# Fitting a helical minibinder to GrlR

A protein surface built from β-strands poses a mixed chemical problem. Its nonpolar side chains favor burial, while their polar and charged neighbors need water or a suitable partner. The target here, the type III secretion system negative regulator GrlR from Alcaligenaceae, presents such a surface to a 75-residue helical minibinder.

Target sequence: MDNGFYATVIADSKAHAGVTVVEDNKVRGGDAHYLYSGTIQANGSDEIVANLKIKAYTAVDQSFGTDENSFELSLMGSKTETGFRLTGYSPSGREIVIDARKIANIDLGF

Starting binder: SAESDRELAGMLDEVVAKAVAAADDDSLSDEEKRRKRKMVFFQGLGVLYSAVKDRFPNEQYARLARAAFRKLEAQ

Computed backbone of the complex, before any changes:
């Protein structure tokens, strides 16, 4: 996967817009509610497999420690013209779609 | 290697088989079966990845995991 900063939207009908860094097939990032950490790998074509940990970081809600606020995903998808799109399933069986668009090189170009 | 590919492919075939078996329920519609196969497959894939990520290169894992997903879709 190309190294860079990606504008990232995670989840279904709500835009959880955030920023993700991809560097050497590692993913790190977050949005207003979740942190993302894991790996993303192209298989020699535009096909992609990703393995992510997703964690909510609202301190008050975490006082109950529900697994629904922290979960692991394996996702599959493809490169797009400007980034990538991934699909997976939450532990509760809800479909998760991630759309990402590259917006900058790692050095930010300056 | 061919031997390494065969080992990992075997583990992935087991993930496919468990997903197919989990959805083998006559009370489910065809659409419900397809959704359940995908759900169980991706859950099993996450468990497998955590168990083997240090044993196989990520590119090899991605190639074989995608092939396993194609086998699942052919069900």
């Amino acid at each position: 996967m190309d190294n860079g900063f990606y504008a990232t939207v995670i989840a279904d009908s709500k835009a959880h817009a955030g920023v993700t860094v991809v560097e050497d097939n590692k993913v790190r990032g977050g949005d207003a509610h979740y942190l993302y950490s894991g790996t993303i790998q192209a298989n020699g074509s535009d096909e992609i497999v990703a393995n992510l940990k997703i964690k909510a970081y609202t301190a008050v809600d975490q006082s109950f420690g529900t697994d629904e606020n922290s979960f692991e995903l394996s996702l599959m998808g493809s490169k797009t013209e400007t980034g990538f799109r991934l699909t997976g399933y939450s532990p509760s069986g809800r479909e998760i779609v991630i759309d990402a668009r590259k917006i900058a090189n790692i050095d930010l170009g300056f | 290697s061919a031997e390494s590919d065969r080992e990992l492919a075997g583990m992935l075939d087991e993930v496919v088989a468990k997903a197919v078996a989990a959805a083998d329920d006559d009370s489910l519609s065809d659409e419900e079966k397809r959704r359940k196969r995908k759900m169980v497959f991706f859950q099993g894939l996450g468990v497998l990845y955590s168990a083997v990520k240090d044993r196989f290169p990520n590119e090899q894992y991605a190639r074989l995991a995608r092939a396993a997903f194609r086998k699942l879709e052919a069900q």

All structures and binding outcomes described here come from computation, not measurement. Each step makes one or more substitutions in the baseline, the best design so far, and these are carried forward only if the variant ranks better.

## Step 1: Leu45His

Problem: What does Leu45His do in the binder's helix 2?

Solution: The variant ranks worse. Leucine rests against target Ser74, and histidine keeps that contact while also reaching Met76. Partly burying a polar ring may cost more than the added packing returns.

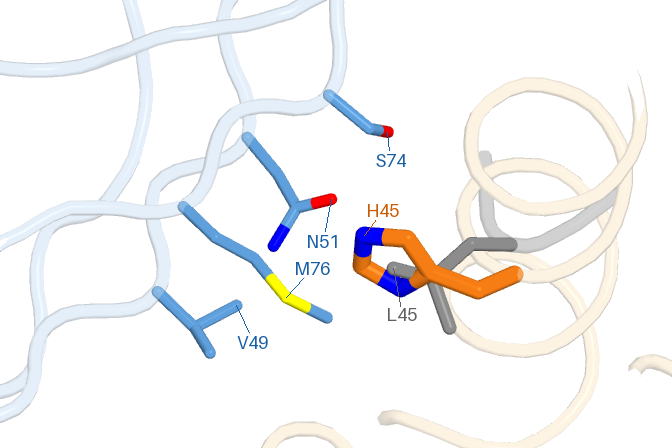
Leu45His, with the old side chain gray, the new one orange, and target Val49, Asn51, Ser74 and Met76 blue. The close-ups each come from a single predicted structure, whose polar contacts are dashed; the text follows the consensus of the predictions, so the two can differ.

## Step 2: Asn58Asp

Problem: How does Asn58Asp, which adds a negative charge to helix 3, fare?

Solution: Predicted binding is essentially unchanged. Asparagine only grazes target Thr39 and Gln41, and aspartate settles against Gln41 to no clear benefit.

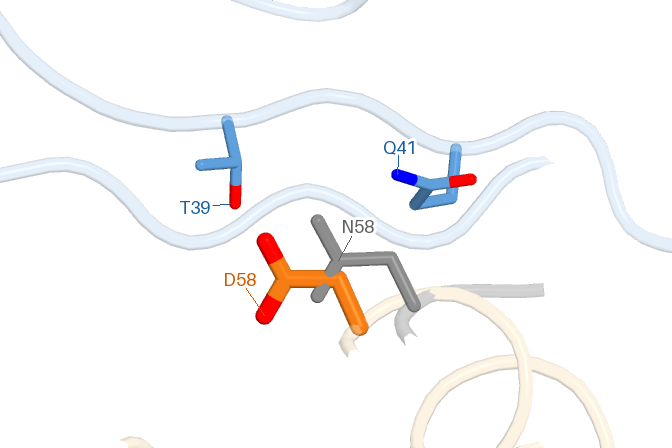
Asn58Asp beside target Thr39 and Gln41.

## Step 3: Lys38Met + Arg66Tyr

Problem: What happens when Lys38Met + Arg66Tyr removes positive charges from helices 2 and 3?

Solution: Predicted binding is greatly reduced. In the baseline, Lys38 lies against target Tyr89, while Arg66 touches target Met76 and forms a salt bridge with Glu47. The variant cannot be placed reliably on the target. Losing the bridge is a plausible cause, but this step does not separate the substitutions.

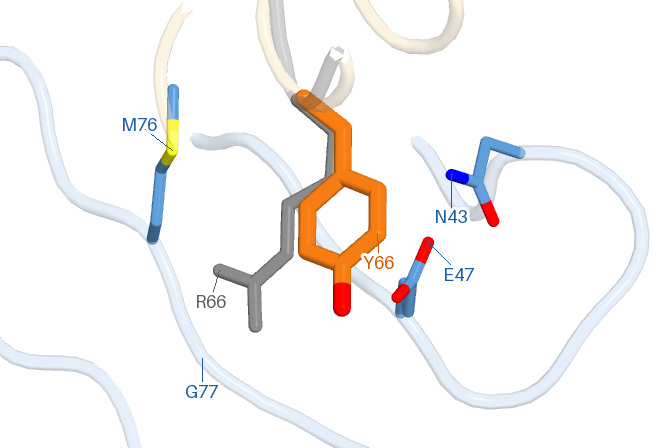
Arg66Tyr laid onto the baseline pose, with target Asn43, Glu47, Met76 and Gly77.

## Step 4: Tyr49Thr

Problem: What follows from shrinking a helix 2 side chain with Tyr49Thr?

Solution: Predicted binding is reduced. Both residues contact target Asn51, and threonine adds a hydrogen bond to Ser74. That bond apparently cannot make up for the broad surface of an aromatic ring.

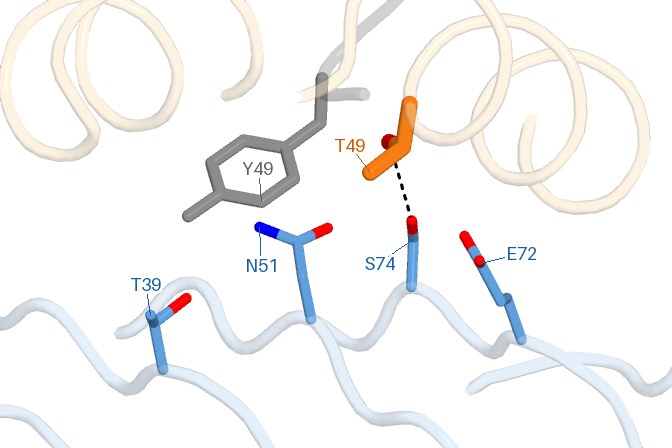
Tyr49Thr among target Thr39, Asn51, Glu72 and Ser74.

## Step 5: Gln43His

Problem: Does Gln43His, in helix 2, alter the ranking?

Solution: The ranking stays about level. Glutamine hydrogen-bonds to the backbone of target Pro91, whereas histidine finds no lasting partner. The bond seems dispensable in this baseline.

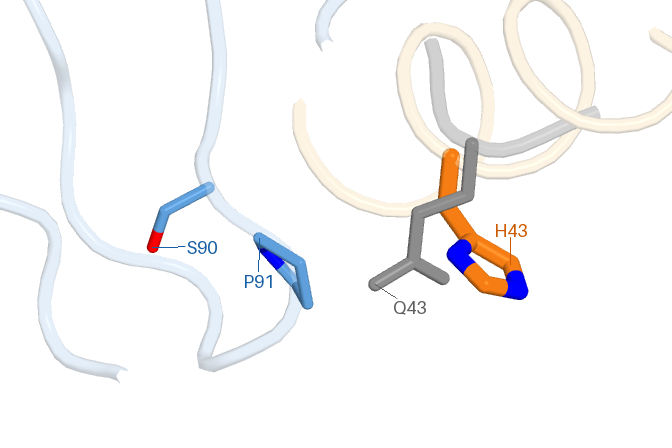
Gln43His near target Ser90 and Pro91.

## Step 6: Arg35Glu + Gln43Arg

Problem: What comes of rearranging the charges on helix 2 with Arg35Glu + Gln43Arg?

Solution: The design ranks far worse. Originally Arg35 skims target Tyr89, Gly93 and Glu95, and Gln43 bonds to the target's Pro91 backbone. The variant docks differently: Glu35 pairs with target Arg28, while Arg43 meets target Tyr57 and hydrogen-bonds to the Ala32 backbone. New contacts in a different pose need not mean a better fit.

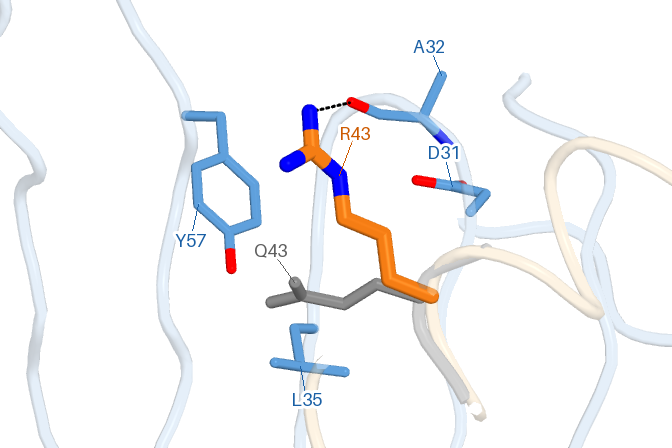
Gln43Arg with the old binder laid onto the new pose, beside target Asp31, Ala32, Leu35 and Tyr57.

## Step 7: Met39Phe

Problem: How does an aromatic ring, introduced by Met39Phe, suit helix 2?

Solution: It leaves predicted binding about the same. Phenylalanine covers target Tyr89 and Gly93 as methionine does, while binder Gln43 loses its hydrogen bond to target Pro91. The ring offers no net gain.

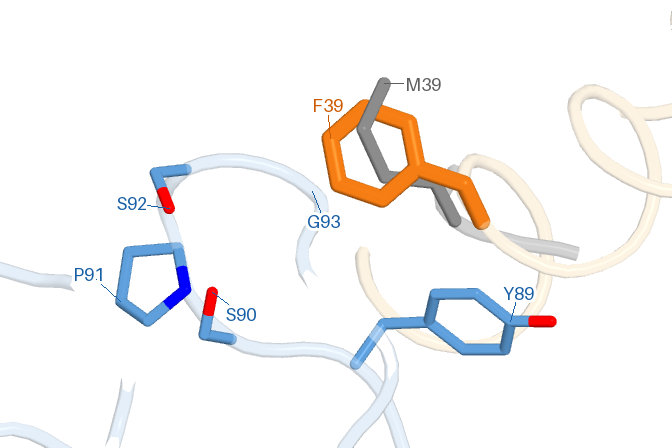
Met39Phe alongside target Tyr89 through Gly93.

## Step 8: Ala62Glu + Arg70His

Problem: Where does Ala62Glu + Arg70His, both in helix 3, rank?

Solution: It ranks far worse. Glu62 keeps alanine's contacts with target Gln41 and Val49 and adds hydrogen bonds to Thr39 and Asn51. His70 makes a hydrogen bond to target Glu47 in place of arginine's salt bridge. Burying a carboxylate, losing the charge pair, or both could be responsible.

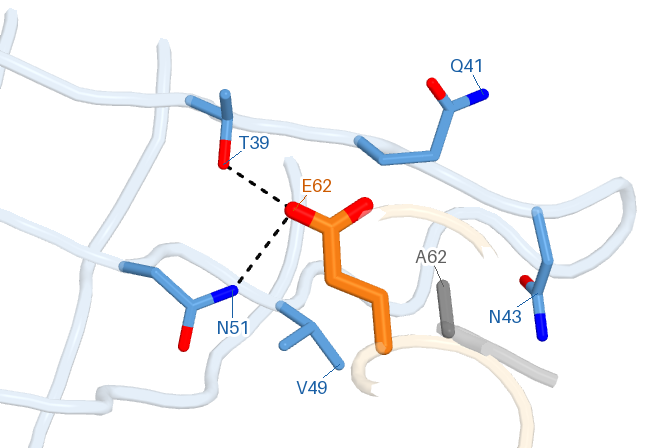
Ala62Glu with target Thr39, Gln41, Asn43, Val49 and Asn51.

## Step 9: Ser50Glu

Problem: What is the effect of Ser50Glu in helix 2?

Solution: Predicted binding is improved, and Glu50 joins the baseline. Serine hardly reaches target Glu72, while the longer glutamate packs against it. The added packing may help, but neighboring negative charges should repel, so these contacts do not fully explain the gain.

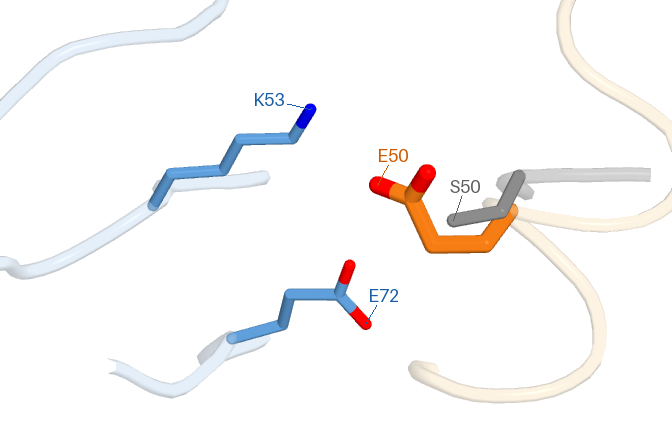
Ser50Glu beside target Lys53 and Glu72.

## Step 10: Tyr61Arg

Problem: How does the design respond to Tyr61Arg in helix 3?

Solution: Predicted binding is sharply reduced. Tyrosine only brushes target Asn51, and arginine makes no persistent contact. So small a difference does not explain the drop; perhaps the ring supports the binder's own fold.

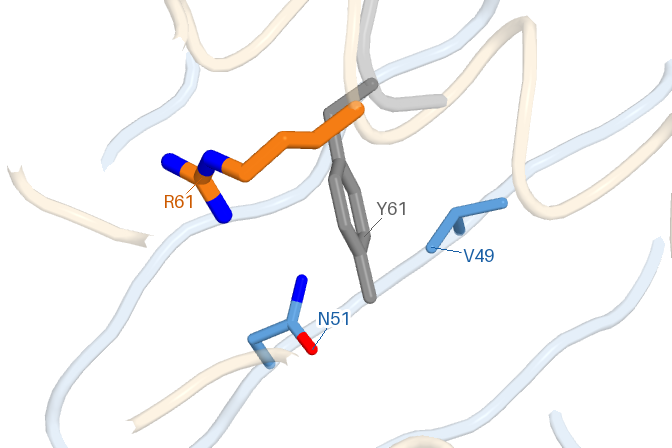
Tyr61Arg near target Val49 and Asn51.

## Step 11: Met39Arg + Gln43His

Problem: What does Met39Arg + Gln43His do in helix 2?

Solution: The pair ranks worse. Arg39 retains methionine's contacts with target Tyr89 and Gly93, but His43 gives up glutamine's hydrogen bonds, which in this baseline reach the backbone of target Ser90 and Pro91. Binder Arg35 also loses a bond to the target's Gly93 backbone. Since Gln43His alone is neutral in step 5, the combination or the changed baseline may matter.

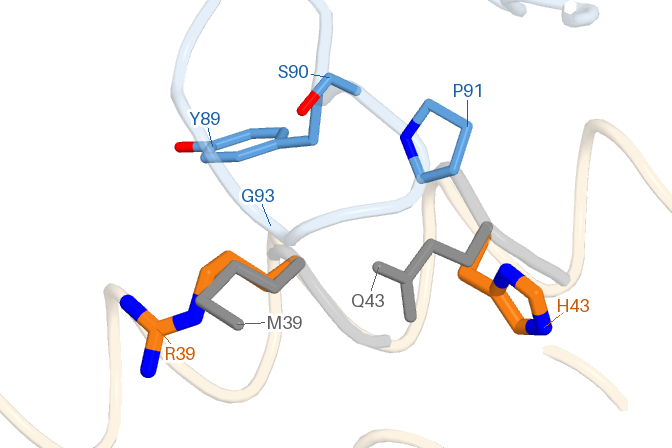
Met39Arg + Gln43His with target Tyr89, Ser90, Pro91 and Gly93.

## Step 12: Arg66Met

Problem: What if Arg66Met puts a long, uncharged side chain in helix 3?

Solution: The variant ranks far worse. Arginine lies along target Glu47 and forms a salt bridge with it; with methionine, no dependable docking emerges. This substitution isolates position 66 and suggests that its charge pair helps anchor the binder.

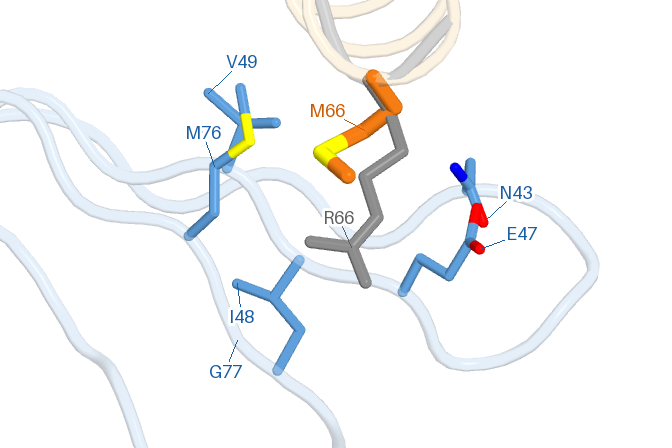
Arg66Met laid onto the baseline pose, near target Asn43, Glu47, Val49 and Met76.

## Step 13: Met39Arg + Gly46Val

Problem: How does Met39Arg + Gly46Val, in helix 2, compare with the baseline?

Solution: It ranks better, and both substitutions are carried forward. Arg39 sits on target Tyr89 and Gly93, like methionine. Val46 preserves glycine's backbone hydrogen bond to target Ser74 and adds packing against Glu72, Leu73 and Ser74.

The gain comes despite losses elsewhere: binder Arg35 and Tyr49 no longer hydrogen-bond to target Gly93 and Thr39, respectively, and binder Phe42 leaves target Ser74. Valine plausibly fills space that glycine leaves empty, but neither substitution is tested alone, so the credit belongs to the pair.

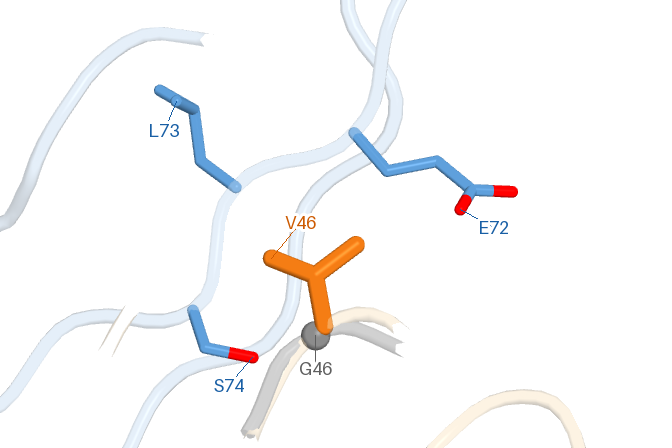
Gly46Val against target Glu72, Leu73 and Ser74.

## Step 14: Lys38Arg

Problem: Does Lys38Arg, exchanging basic residues in helix 2, make a difference?

Solution: Predicted binding holds roughly steady. Either side chain leans on target Tyr89, and their similar reach and charge seem to make them interchangeable here.

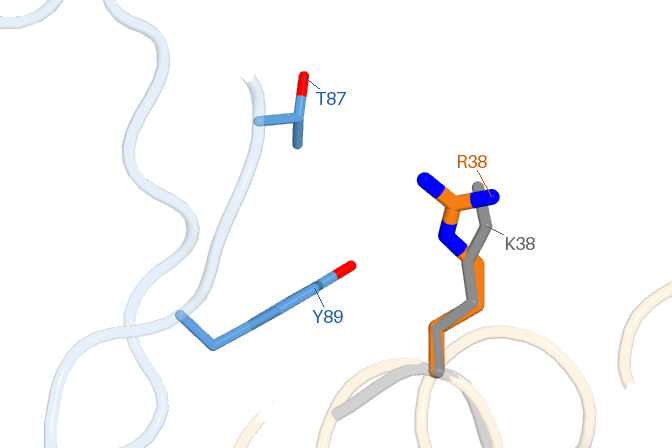
Lys38Arg beside target Thr87 and Tyr89.

## Step 15: Ala21Glu + Arg66Met

Problem: What results from Ala21Glu + Arg66Met, in helices 1 and 3?

Solution: A large reduction in predicted binding follows. Neither alanine nor glutamate at position 21 steadily engages the target. Met66 touches target Glu47 and Met76 but cannot form arginine's salt bridge, which suggests that packing alone is insufficient there.

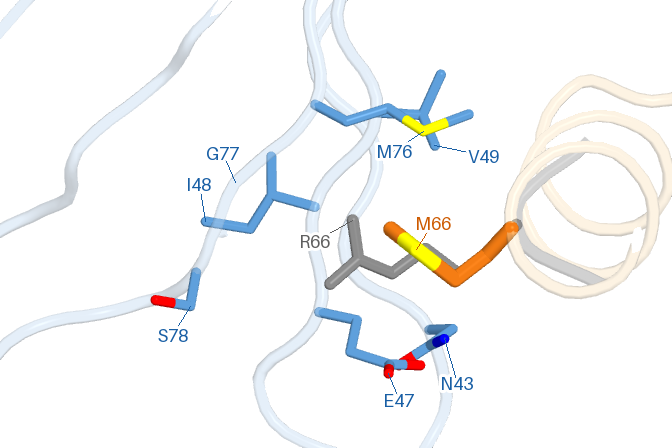
Arg66Met among target Asn43, Glu47, Val49, Met76 and Ser78.

## Step 16: Gln43His + Arg66Met

Problem: How does Gln43His + Arg66Met, spanning helices 2 and 3, fare?

Solution: This combination ranks far worse. It replaces both the glutamine bonded to the backbone of target Ser90 and Pro91 and the arginine paired with target Glu47. The resulting placement is too uncertain to assign contacts. Judging from step 12, Arg66Met could be enough to cause the drop.

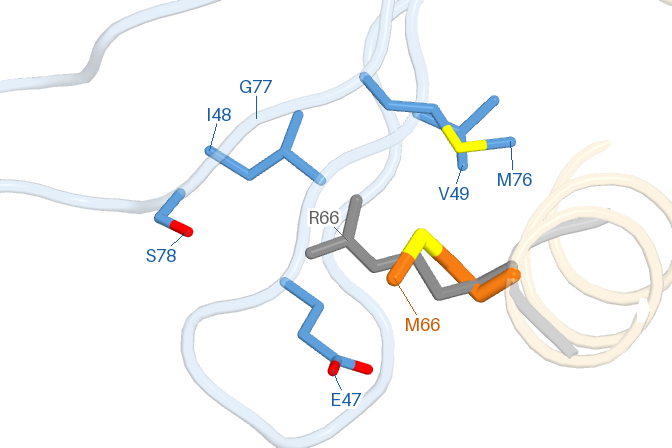
Arg66Met laid onto the baseline pose, with target Glu47, Val49, Met76 and Ser78.

## Step 17: Lys38Arg + Arg66Met

Problem: What happens when Lys38Arg + Arg66Met adds an arginine to helix 2 and takes one from helix 3?

Solution: Predicted binding is greatly reduced. The baseline contacts of these positions, with target Tyr89 and Glu47 respectively, disappear, and neither new residue holds on to the target. Arginine at position 38 apparently cannot compensate for its loss at 66.

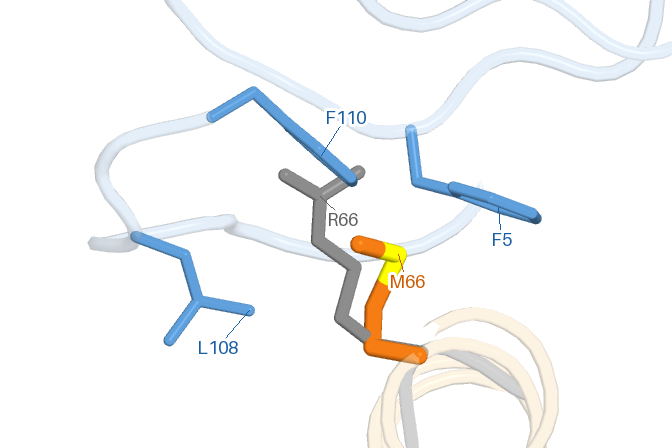
Arg66Met with the old binder laid onto the new pose, near target Phe5, Leu108 and Phe110.

## The final design: Met39Arg + Gly46Val + Ser50Glu

The best design is the baseline reached in step 13. It ranks far better than the starting binder, and its interface is predicted with confidence.

Final binder: SAESDRELAGMLDEVVAKAVAAADDDSLSDEEKRRKRKRVFFQGLVVLYEAVKDRFPNEQYARLARAAFRKLEAQ

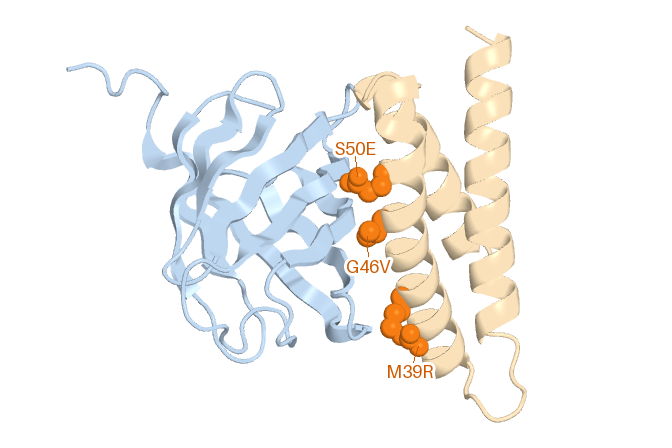
The whole final complex, with the target pale blue, the binder pale orange, and the Met39Arg, Gly46Val and Ser50Glu side chains as orange spheres.

## What GrlR wants from a binder

The predictions most clearly favor positive charge opposite target Glu47. Binder Arg66 and Arg70 supply it from helix 3, and every variant that replaces either ranks far worse, although only Arg66 is changed alone. On the same helix, they favor keeping aromatic Tyr61 and, less certainly, small Ala62 against target Gln41 and Val49.

Across the strands, the modelled interface relies on nonpolar and aromatic side chains. Binder Phe41, Phe42 and Phe69, none of them varied, gather around target Met76. Leucine is preferred to histidine at binder position 45, over target Ser74, and tyrosine to threonine at 49, over target Asn51. The predictions also favor Val46 together with Arg39, and Glu50 despite its proximity to target Glu72. Binder Lys53 likewise sits near target Lys53, so like charges are not automatically disqualifying.

There is more latitude around target Tyr89, where binder position 38 accepts lysine or arginine and position 39 accepts several large side chains. Gln43 provides hydrogen bonds to the nearby target backbone, though histidine is tolerated in the starting design.

The predictions argue against removing the salt bridges to target Glu47, rearranging charge as in Arg35Glu + Gln43Arg, and giving up a well-placed nonpolar or aromatic side chain merely to gain a polar contact.